The target was a DNA ligase from Alteromonadales, possibly just one domain of it.

Target sequence: MKELACPSCQQIMTYQGKFVYQCAACEQGYQAQVHCDQCGDRLELLKACGAVDFFCNQCNEMKSKSSADYRLTPQ

Starting nanobody (VHH), numbered sequentially along the chain: QVQLQESGGGLVQAGGSLRLSCAASGGVSSLATMAWFRQAPGKAREFAAGIRLGSGSTDYEDSVKGRFTISRDNAKNTMYLQMNSLKPEDTAVYYCAAKVSVSTTGKWYEKYVDYWGKGTQVTVSS

A model of the two together, with the target as the first chain:
């Protein structure tokens, strides 16, 4: 998964699976939802050939993990 | 439930300044980010400025950078927008918005706002 910085302290968080991230410094977990950077719609997760890709149904195109907008909700 | 109340709007001449306030009440501990949106006559409501409540990190729409400053006072649960060097094109209803989430790009989309204020009118005369 893409490495994500903690929205509070900017340190790189630990990925814990199922789109859950943990900031050890802040002792705060986050649930990530992945959105299109162009239109804001929720991205569809596609699994193919051992790879995980993001697809924007509104834009009808694949989206990279690096450009996607991750919506982080504190847990 | 979170409730948002804007104040500080009014009529001002071009080149002038205004300070908007947005007081949050209710379940405010759930909020992660707040923002100002604005809606000019006949146009869609658009993002102007946003702030992460935890870190204080800010984001601005290009047309307001350097003129508007978003800030917050955690003790009062109030967000502010200092608007300087106002132009007639800044005329709009300004809305306070809040989310329980933080976006990694800093971008805001109207349909993913969790709470809206009722808006306050800002009118900049030439």
């Amino acid at each position: 998964m893409k490495e994500l910085a903690c929205p509070s302290c900017q340190q790189i968080m630990t990925y814990q699976g199922k789109f859950v991230y943990q900031c050890a410094a802040c002792e705060q977990g986050y649930q990530a939802q992945v959105h299109c950077d162009q239109c804001g719609d929720r991205l569809e997760l596609l699994k193919a050939c051992g790879a995980v890709d993001f697809f924007c149904n509104q834009c009808n195109e694949m989206k990279s993990k690096s450009s996607a907008d991750y919506r982080l909700t504190p847990q | 439930q979170v409730q948002l109340q804007e104040s500080g709007g009014g009529l001002v001449q071009a080149g002038g300044s205004l300070r908007l306030s947005c007081a949050a009440s209710g379940g405010v501990s759930s909020l992660a980010t707040m923002a100002w949106f604005r809606q000019a006559p006949g146009k869609a409501r658009e993002f102007a400025a946003g702030i992460r409540l935890g870190s204080g990190s800010t984001d601005y729409e290009d047309s307001v950078k350097g003129r508007f400053t978003i800030s917050r006072d955690n003790a009062k649960n109030t967000m502010y927008l200092q608007m300087n060097s106002l132009k007639p094109e800044d005329t709009a209803v300004y809305y306070c918005a809040a989310k329980v989430s933080v976006s990694t790009t800093g971008k805001w989309y109207e349909k993913y706002v969790d709470y809206w204020g009722k808006g306050t009118q800002v009118t900049v005369s030439s």

Every structure and outcome here came from a computer prediction, and none was measured at the bench.

## Trial 1: S101A+Y109R

Both mutations fell in the binder's CDR3. Ser101 had hydrogen-bonded to target Arg71 and packed against it and Thr73, while Tyr109 lay on target Cys39 and Gly40. Predicted binding deteriorated sharply, and the starting design remained the baseline. The variant had no reliable docking arrangement. Losing the serine hydroxyl may have mattered, but this pair could not separate the two effects.

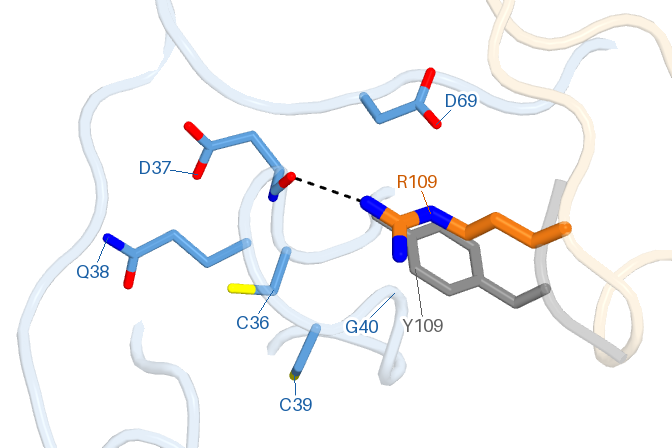
Y109R near target Cys36 to Gly40 and Asp69, with the old side chain gray, the new one orange and target residues blue. Dashes in these pictures mark polar contacts in a single prediction; a bond that most other predictions lack is treated as absent in the text.

## Trial 2: G54L+Y109R

Binder Gly54, in CDR2, had no consistent target contact, and Tyr109 again started on the target's Cys39 and Gly40. In silico, affinity declined relative to the baseline. Leu54 only grazed target Ser8 and Tyr30, while Arg109 hydrogen-bonded to the backbone of target Asp37 and Gln38. Binder Thr104 and Lys107 lost hydrogen bonds as Lys111 and Tyr112 gained others, a reshuffle that did not identify either mutation as the cause.

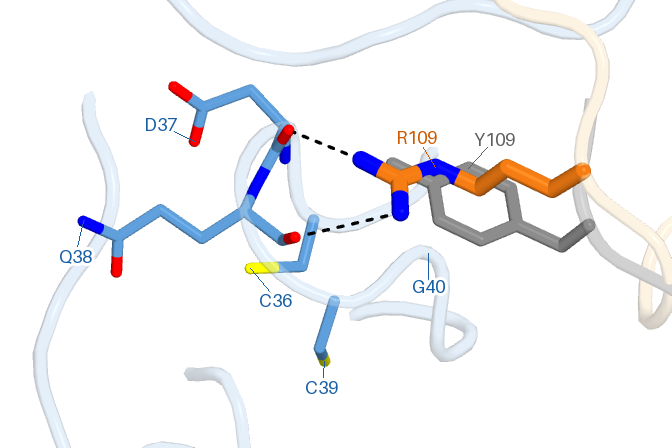
Y109R beside target residues Cys36 to Gly40.

## Trial 3: K107Q

Lys107 in CDR3 had hydrogen-bonded to the backbone of target Asp37. The binder bearing K107Q underperformed the baseline in the prediction. Gln107 hardly reached Asp37, although binder Tyr112 gained packing on target Gly40. The shorter, neutral side chain probably suited this acidic loop less well than lysine.

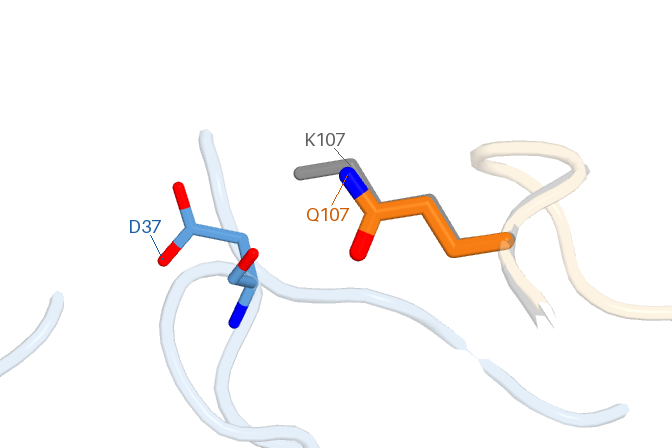
K107Q beside target Asp37.

## Trial 4: K99G

Lys99, at the start of CDR3, made no lasting contact with the target. The K99G variant was predicted to associate more readily and became the baseline. Gly99 did not engage the target either, but other binder residues adjusted. Ser101 switched its hydrogen bond from target Arg71 to Thr73, Ser103 gained one to Asp69, and Tyr109 gained one to the Gln38 backbone. Removing a long side chain and freeing the backbone may have let CDR3 settle more comfortably.

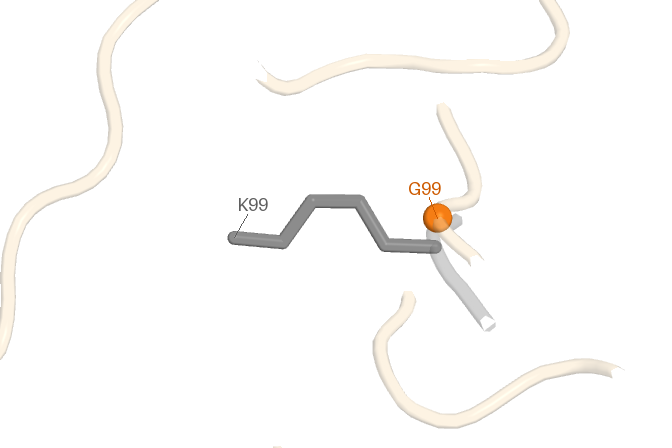
K99G, with no target residue near enough to be drawn.

## Trial 5: Y112L

Tyr112 in CDR3 had packed against target His35, Gly40 and Arg71, with a hydrogen bond to Asp69 and a backbone hydrogen bond to Arg71. Modelled binding deteriorated greatly after Y112L. Leu112 kept only the Arg71 packing, and binder Ser101 and Tyr109 also lost hydrogen bonds. Leucine has neither tyrosine's broad ring nor its hydroxyl, so it probably could not span this partly polar patch.

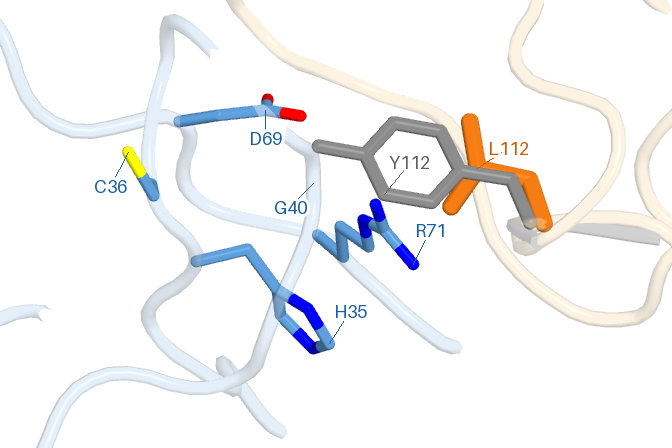
Y112L among target His35, Gly40, Asp69 and Arg71.

## Trial 6: Y109H

Binder Tyr109 now hydrogen-bonded to the backbone of target Asp37 and Gln38 while resting on Cys39 and Gly40. Computed affinity for Y109H fell far below the baseline. His109 preserved the packing but bonded to the Cys39 backbone instead. Histidine was probably too short to place a donor against the part of the loop that tyrosine had reached.

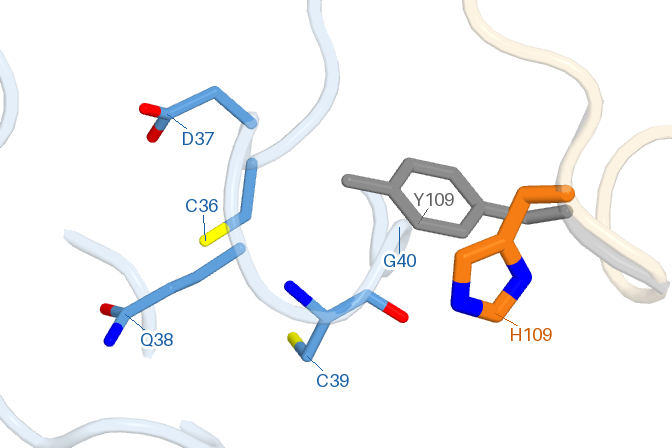
Y109H beside the target loop from Cys36 to Gly40.

## Trial 7: S101D+Y109N

Binder Ser101 had packed on target Arg71 and hydrogen-bonded to Thr73, and Tyr109 had held the target's Asp37 to Gly40 loop. The double mutant badly underperformed the baseline in silico, and no dependable complex emerged. Aspartate might look like a natural partner for Arg71, but it is larger than serine and costly to shield from water. Asparagine also lacks tyrosine's reach, so either mutation could have contributed.

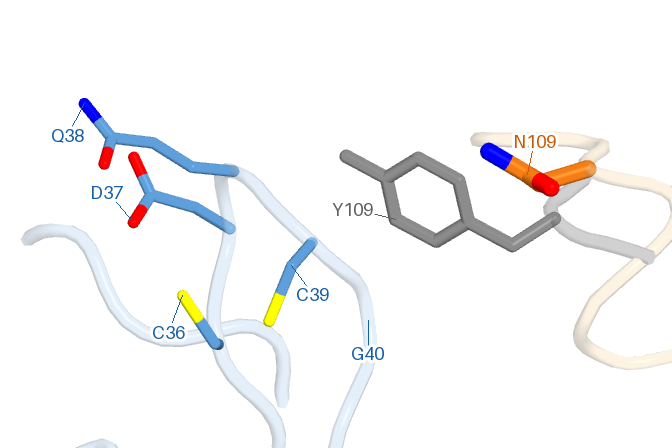
Y109N near target Cys36 to Gly40.

## Trial 8: V102I

Val102 in CDR3 had packed on target Pro7 and Leu72 and formed a backbone-to-backbone hydrogen bond with Leu72. The V102I variant was predicted to associate about as readily as the baseline, and it was not kept. Ile102 retained the hydrogen bond and the Pro7 contact, though not the Leu72 packing. Both residues are beta-branched and favor an extended backbone, which may have mattered more than the extra carbon.

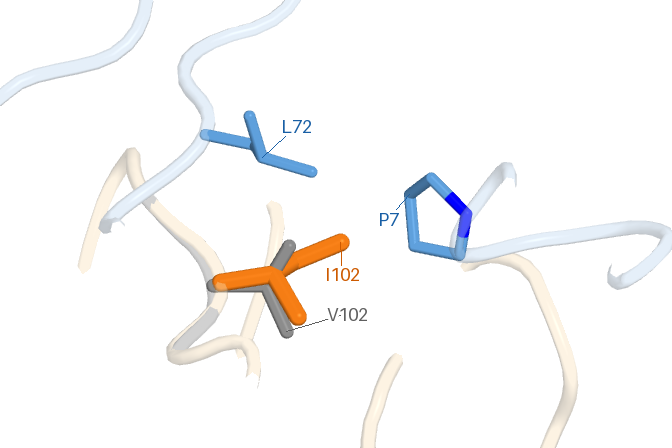
V102I beside target Pro7 and Leu72.

## Trial 9: S101D+Y112L

Binder Ser101 and Tyr112 had both contacted target Arg71, with the serine also reaching Thr73 and the tyrosine His35, Gly40 and Asp69. Predicted binding deteriorated severely, and the variant could not be placed with confidence. Y112L alone had been very damaging but had still docked, which suggested that Asp101 added trouble of its own.

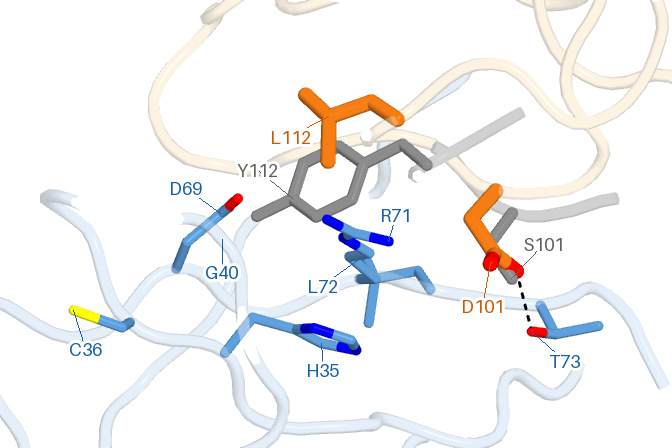
S101D+Y112L near target His35, Gly40, Asp69, Arg71 and Thr73.

## Trial 10: Y109R

Y109R was now tried alone, on the K99G background, replacing the tyrosine that had gripped target Asp37 to Gly40. In silico, affinity improved, and this variant became the baseline. Arg109 hydrogen-bonded to the Asp37 backbone and kept the packing on Cys39 and Gly40. Elsewhere, binder Ser55 packed on target Ser8, and Ser101 and Ser103 gained hydrogen bonds to Arg71 as Tyr112 lost one.

Arginine offers reach, hydrogen-bond donors and a positive charge, all plausible assets on a loop flanked by aspartates. Its poor showing in trials 1 and 2 may have reflected the partner mutations or the presence of Lys99.

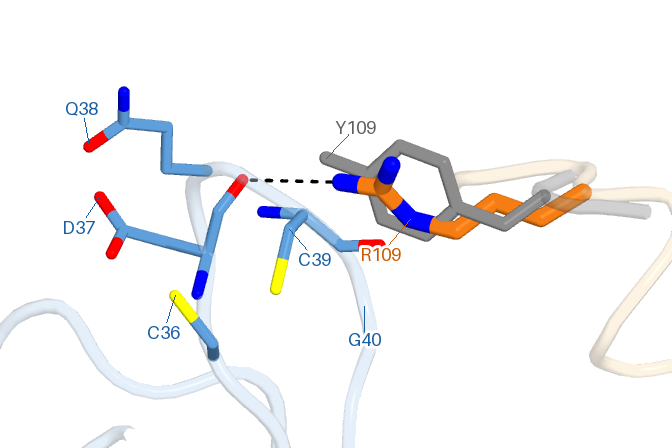
Y109R against target residues Cys36 to Gly40.

## Trial 11: G54L+T105L

Binder Gly54 by now made a backbone hydrogen bond to target Ser8. Thr105 in CDR3 had packed on target Asp69 and hydrogen-bonded to it through both side chain and backbone. The binder bearing both leucines was predicted to outperform the baseline and replaced it.

Each position kept its backbone hydrogen bond. Leu54 added packing on target Pro7, Ser8 and Tyr30, while Leu105 gave up the hydroxyl's bond but lay against both Asp37 and Asp69. Greater buried surface was a plausible explanation, though neither mutation could claim the credit alone. Leu54 sat more snugly than in trial 2, so its fit apparently depended on the rest of the binder.

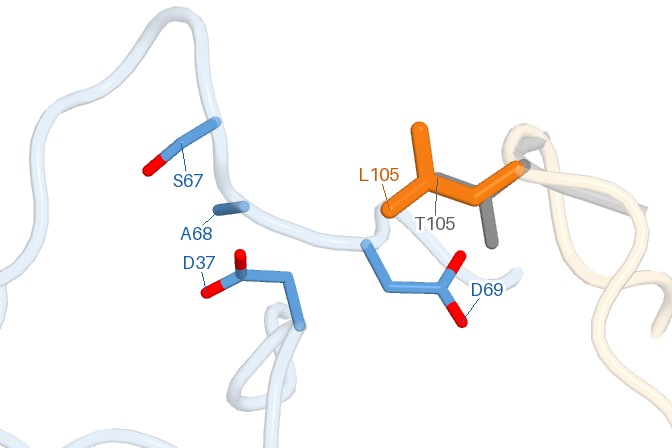
T105L near target Asp37, Ser67, Ala68 and Asp69.

## Trial 12: S101I

Binder Ser101 still packed on target Arg71 and hydrogen-bonded to Thr73. The S101I variant was predicted to associate far less readily than the baseline, and it had no credible bound position. This time the position was tested in isolation. Together with the alanine and aspartate variants, the result suggested a tight site that needed both small size and a hydroxyl.

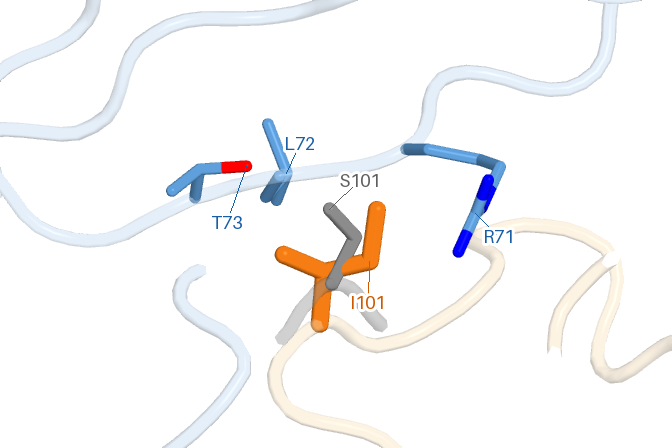
S101I beside target Arg71, Leu72 and Thr73.

## Trial 13: Y112M

Binder Tyr112 had bridged target His35, Gly40, Asp69 and Arg71. Modelled binding deteriorated after Y112M. Like leucine, methionine retained only the Arg71 packing, and binder Ser101 again lost its hydrogen bond to target Thr73. A flexible hydrophobic chain apparently could not stand in for a flat ring with a polar tip.

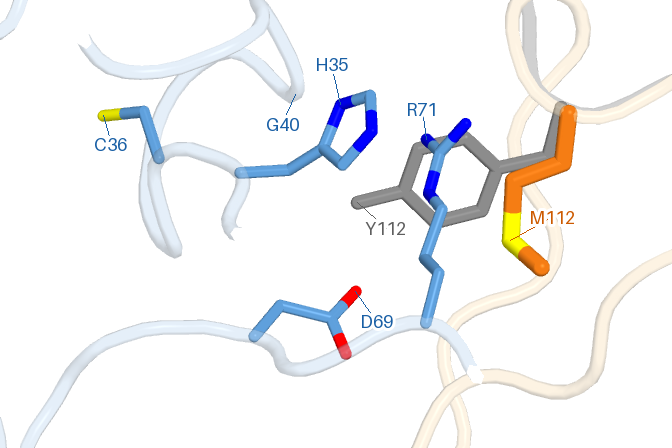
Y112M among target His35, Gly40, Asp69 and Arg71.

## Trial 14: K111T

Lys111 in CDR3 had formed a salt bridge with target Asp41, hydrogen-bonded to the Cys39 backbone and packed on Gly40. Computed affinity for K111T was on par with the baseline, which kept its lysine. Thr111 made no persistent target contact, so the contacts did not explain the tie. Exposed salt bridges often yield little net benefit because water competes for both charges, and that may have applied here.

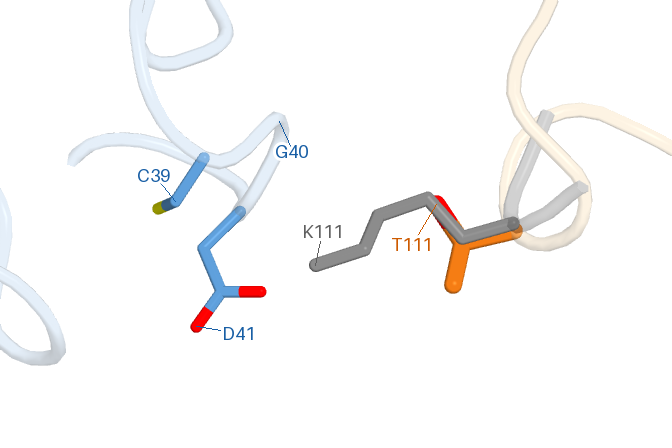
K111T near target Cys39, Gly40 and Asp41.

## Trial 15: S55R

Ser55 in CDR2 had only brushed target Pro7 and Ser8. The binder bearing S55R performed like the baseline in the prediction and was not carried forward. Arg55 packed on target Pro7 and Gln10, but binder Leu54 lost its backbone hydrogen bond to Ser8. The gain and the loss may have cancelled.

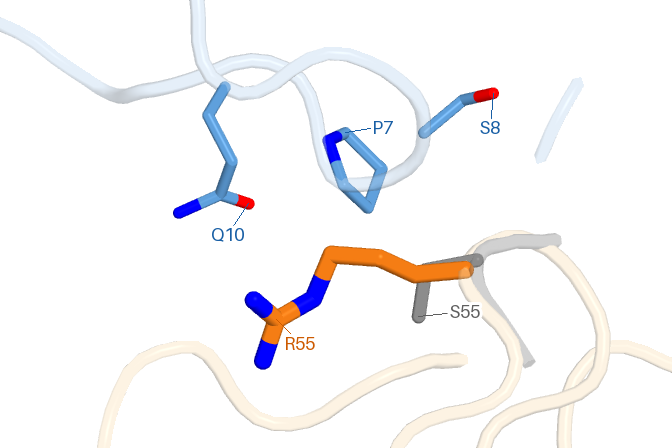
S55R near target Pro7, Ser8 and Gln10.

## Trial 16: L54Y+R109N

Binder Leu54 had nestled against target Pro7, Ser8 and Tyr30. Arg109 had bonded to the backbone of target Asp37 and Gln38 and packed on Cys39 and Gly40. The double mutant was predicted to associate much less readily than the baseline.

Tyr54 left leucine's site for target Pro74, Asn109 scarcely touched Cys39, and binder Ser101 and Leu105 lost their hydrogen bonds to target Thr73 and Asp69, respectively. Tyrosine may have been too bulky and asparagine too short, but their shares of the loss were unresolved.

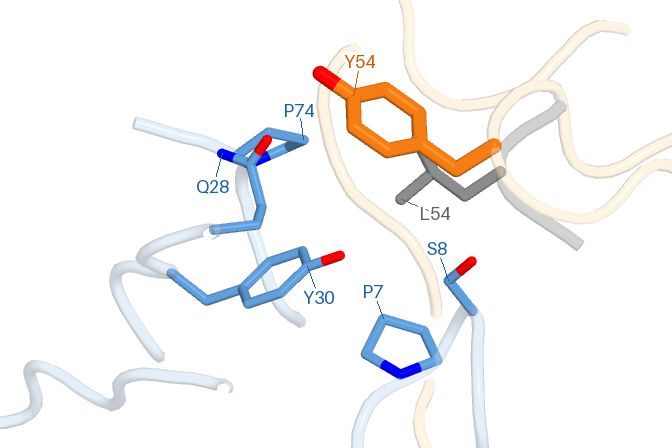
L54Y near target Pro7, Ser8, Tyr30 and Pro74.

## Trial 17: L105G

Binder Leu105 had packed on target Asp37 and Asp69, with a backbone hydrogen bond to Asp69. Predicted binding deteriorated after L105G. Gly105 kept that bond but lost the packing, and neighboring Thr104 lost its own backbone bond to Asp69. A side chain here probably both covered target surface and steadied CDR3.

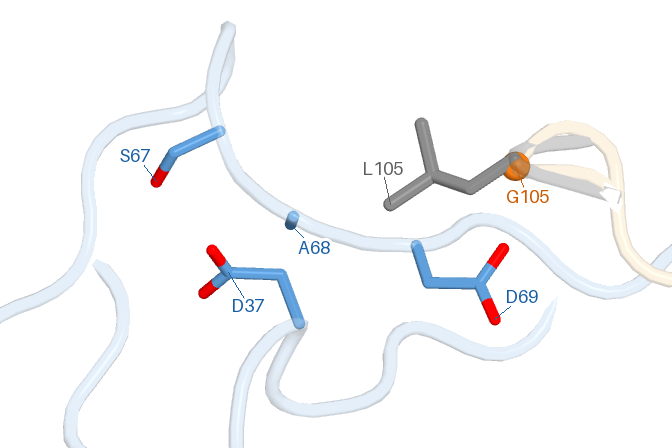
L105G near target Asp37, Ser67, Ala68 and Asp69.

## Trial 18: S101I+S103R

These CDR3 serines had hydrogen-bonded along the same target strand, Ser101 to Thr73 and Ser103 to Asp69, with Ser101 also packing on Arg71. In silico, affinity dropped far below the baseline, and no trustworthy complex formed. S101I had done the same alone, so the trial showed only that Arg103 did not rescue it.

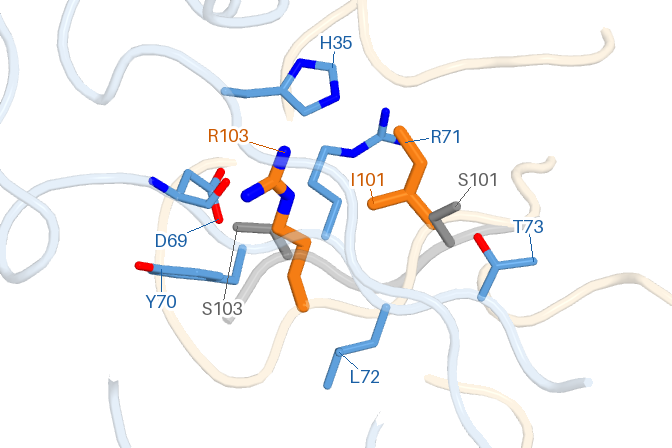
S101I+S103R laid onto the baseline's pose, near target His35 and Asp69 to Thr73.

## The best design and what the target favored

The best design came from trial 11 and carried G54L+K99G+T105L+Y109R. Its interface was modelled with confidence, and it was predicted to bind far better than the starting nanobody.

Final sequence: QVQLQESGGGLVQAGGSLRLSCAASGGVSSLATMAWFRQAPGKAREFAAGIRLLSGSTDYEDSVKGRFTISRDNAKNTMYLQMNSLKPEDTAVYYCAAGVSVSTLGKWREKYVDYWGKGTQVTVSS

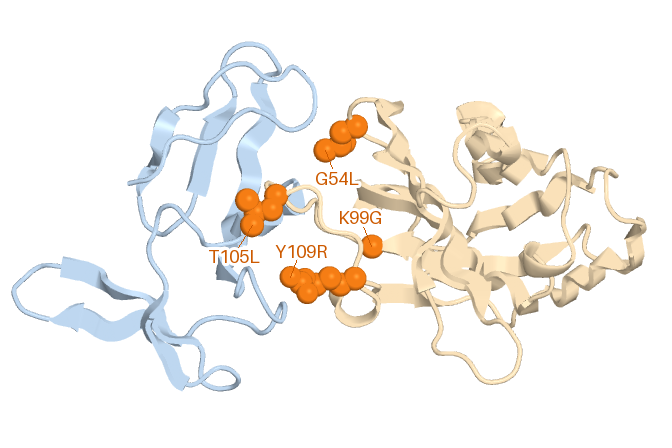
The whole final complex, with the target pale blue, the binder pale orange and the side chains that differ from the start as orange spheres.

The predictions favored a CDR3 lying along the target's Asp69 to Thr73 strand, with binder Val102 and Thr104 pairing backbone to backbone with target Leu72 and Tyr70. Isoleucine served equally well at binder position 102, and Ser103 added a hydrogen bond to target Asp69. The clearest preferences were a small hydroxyl-bearing serine at 101 and a tyrosine at 112, whose ring and hydroxyl linked that strand to target His35 and Gly40.

Against the acidic target loop from Asp37 to Asp41, the predictions favored long hydrogen-bond donors, with arginine ahead of tyrosine at binder position 109 and lysine ahead of glutamine at 107. Glycine at 99 seemed to help indirectly. Leucines at 54 and 105 helped as a pair, covering the target's Pro7 and Tyr30 patch and its Asp37 and Asp69, while positions 55 and 111 tolerated the substitutions tried.

The changes to avoid, by these predictions, were replacing Ser101, putting leucine or methionine at 112, shortening the side chain at 107 or 109, and stripping position 105 to glycine.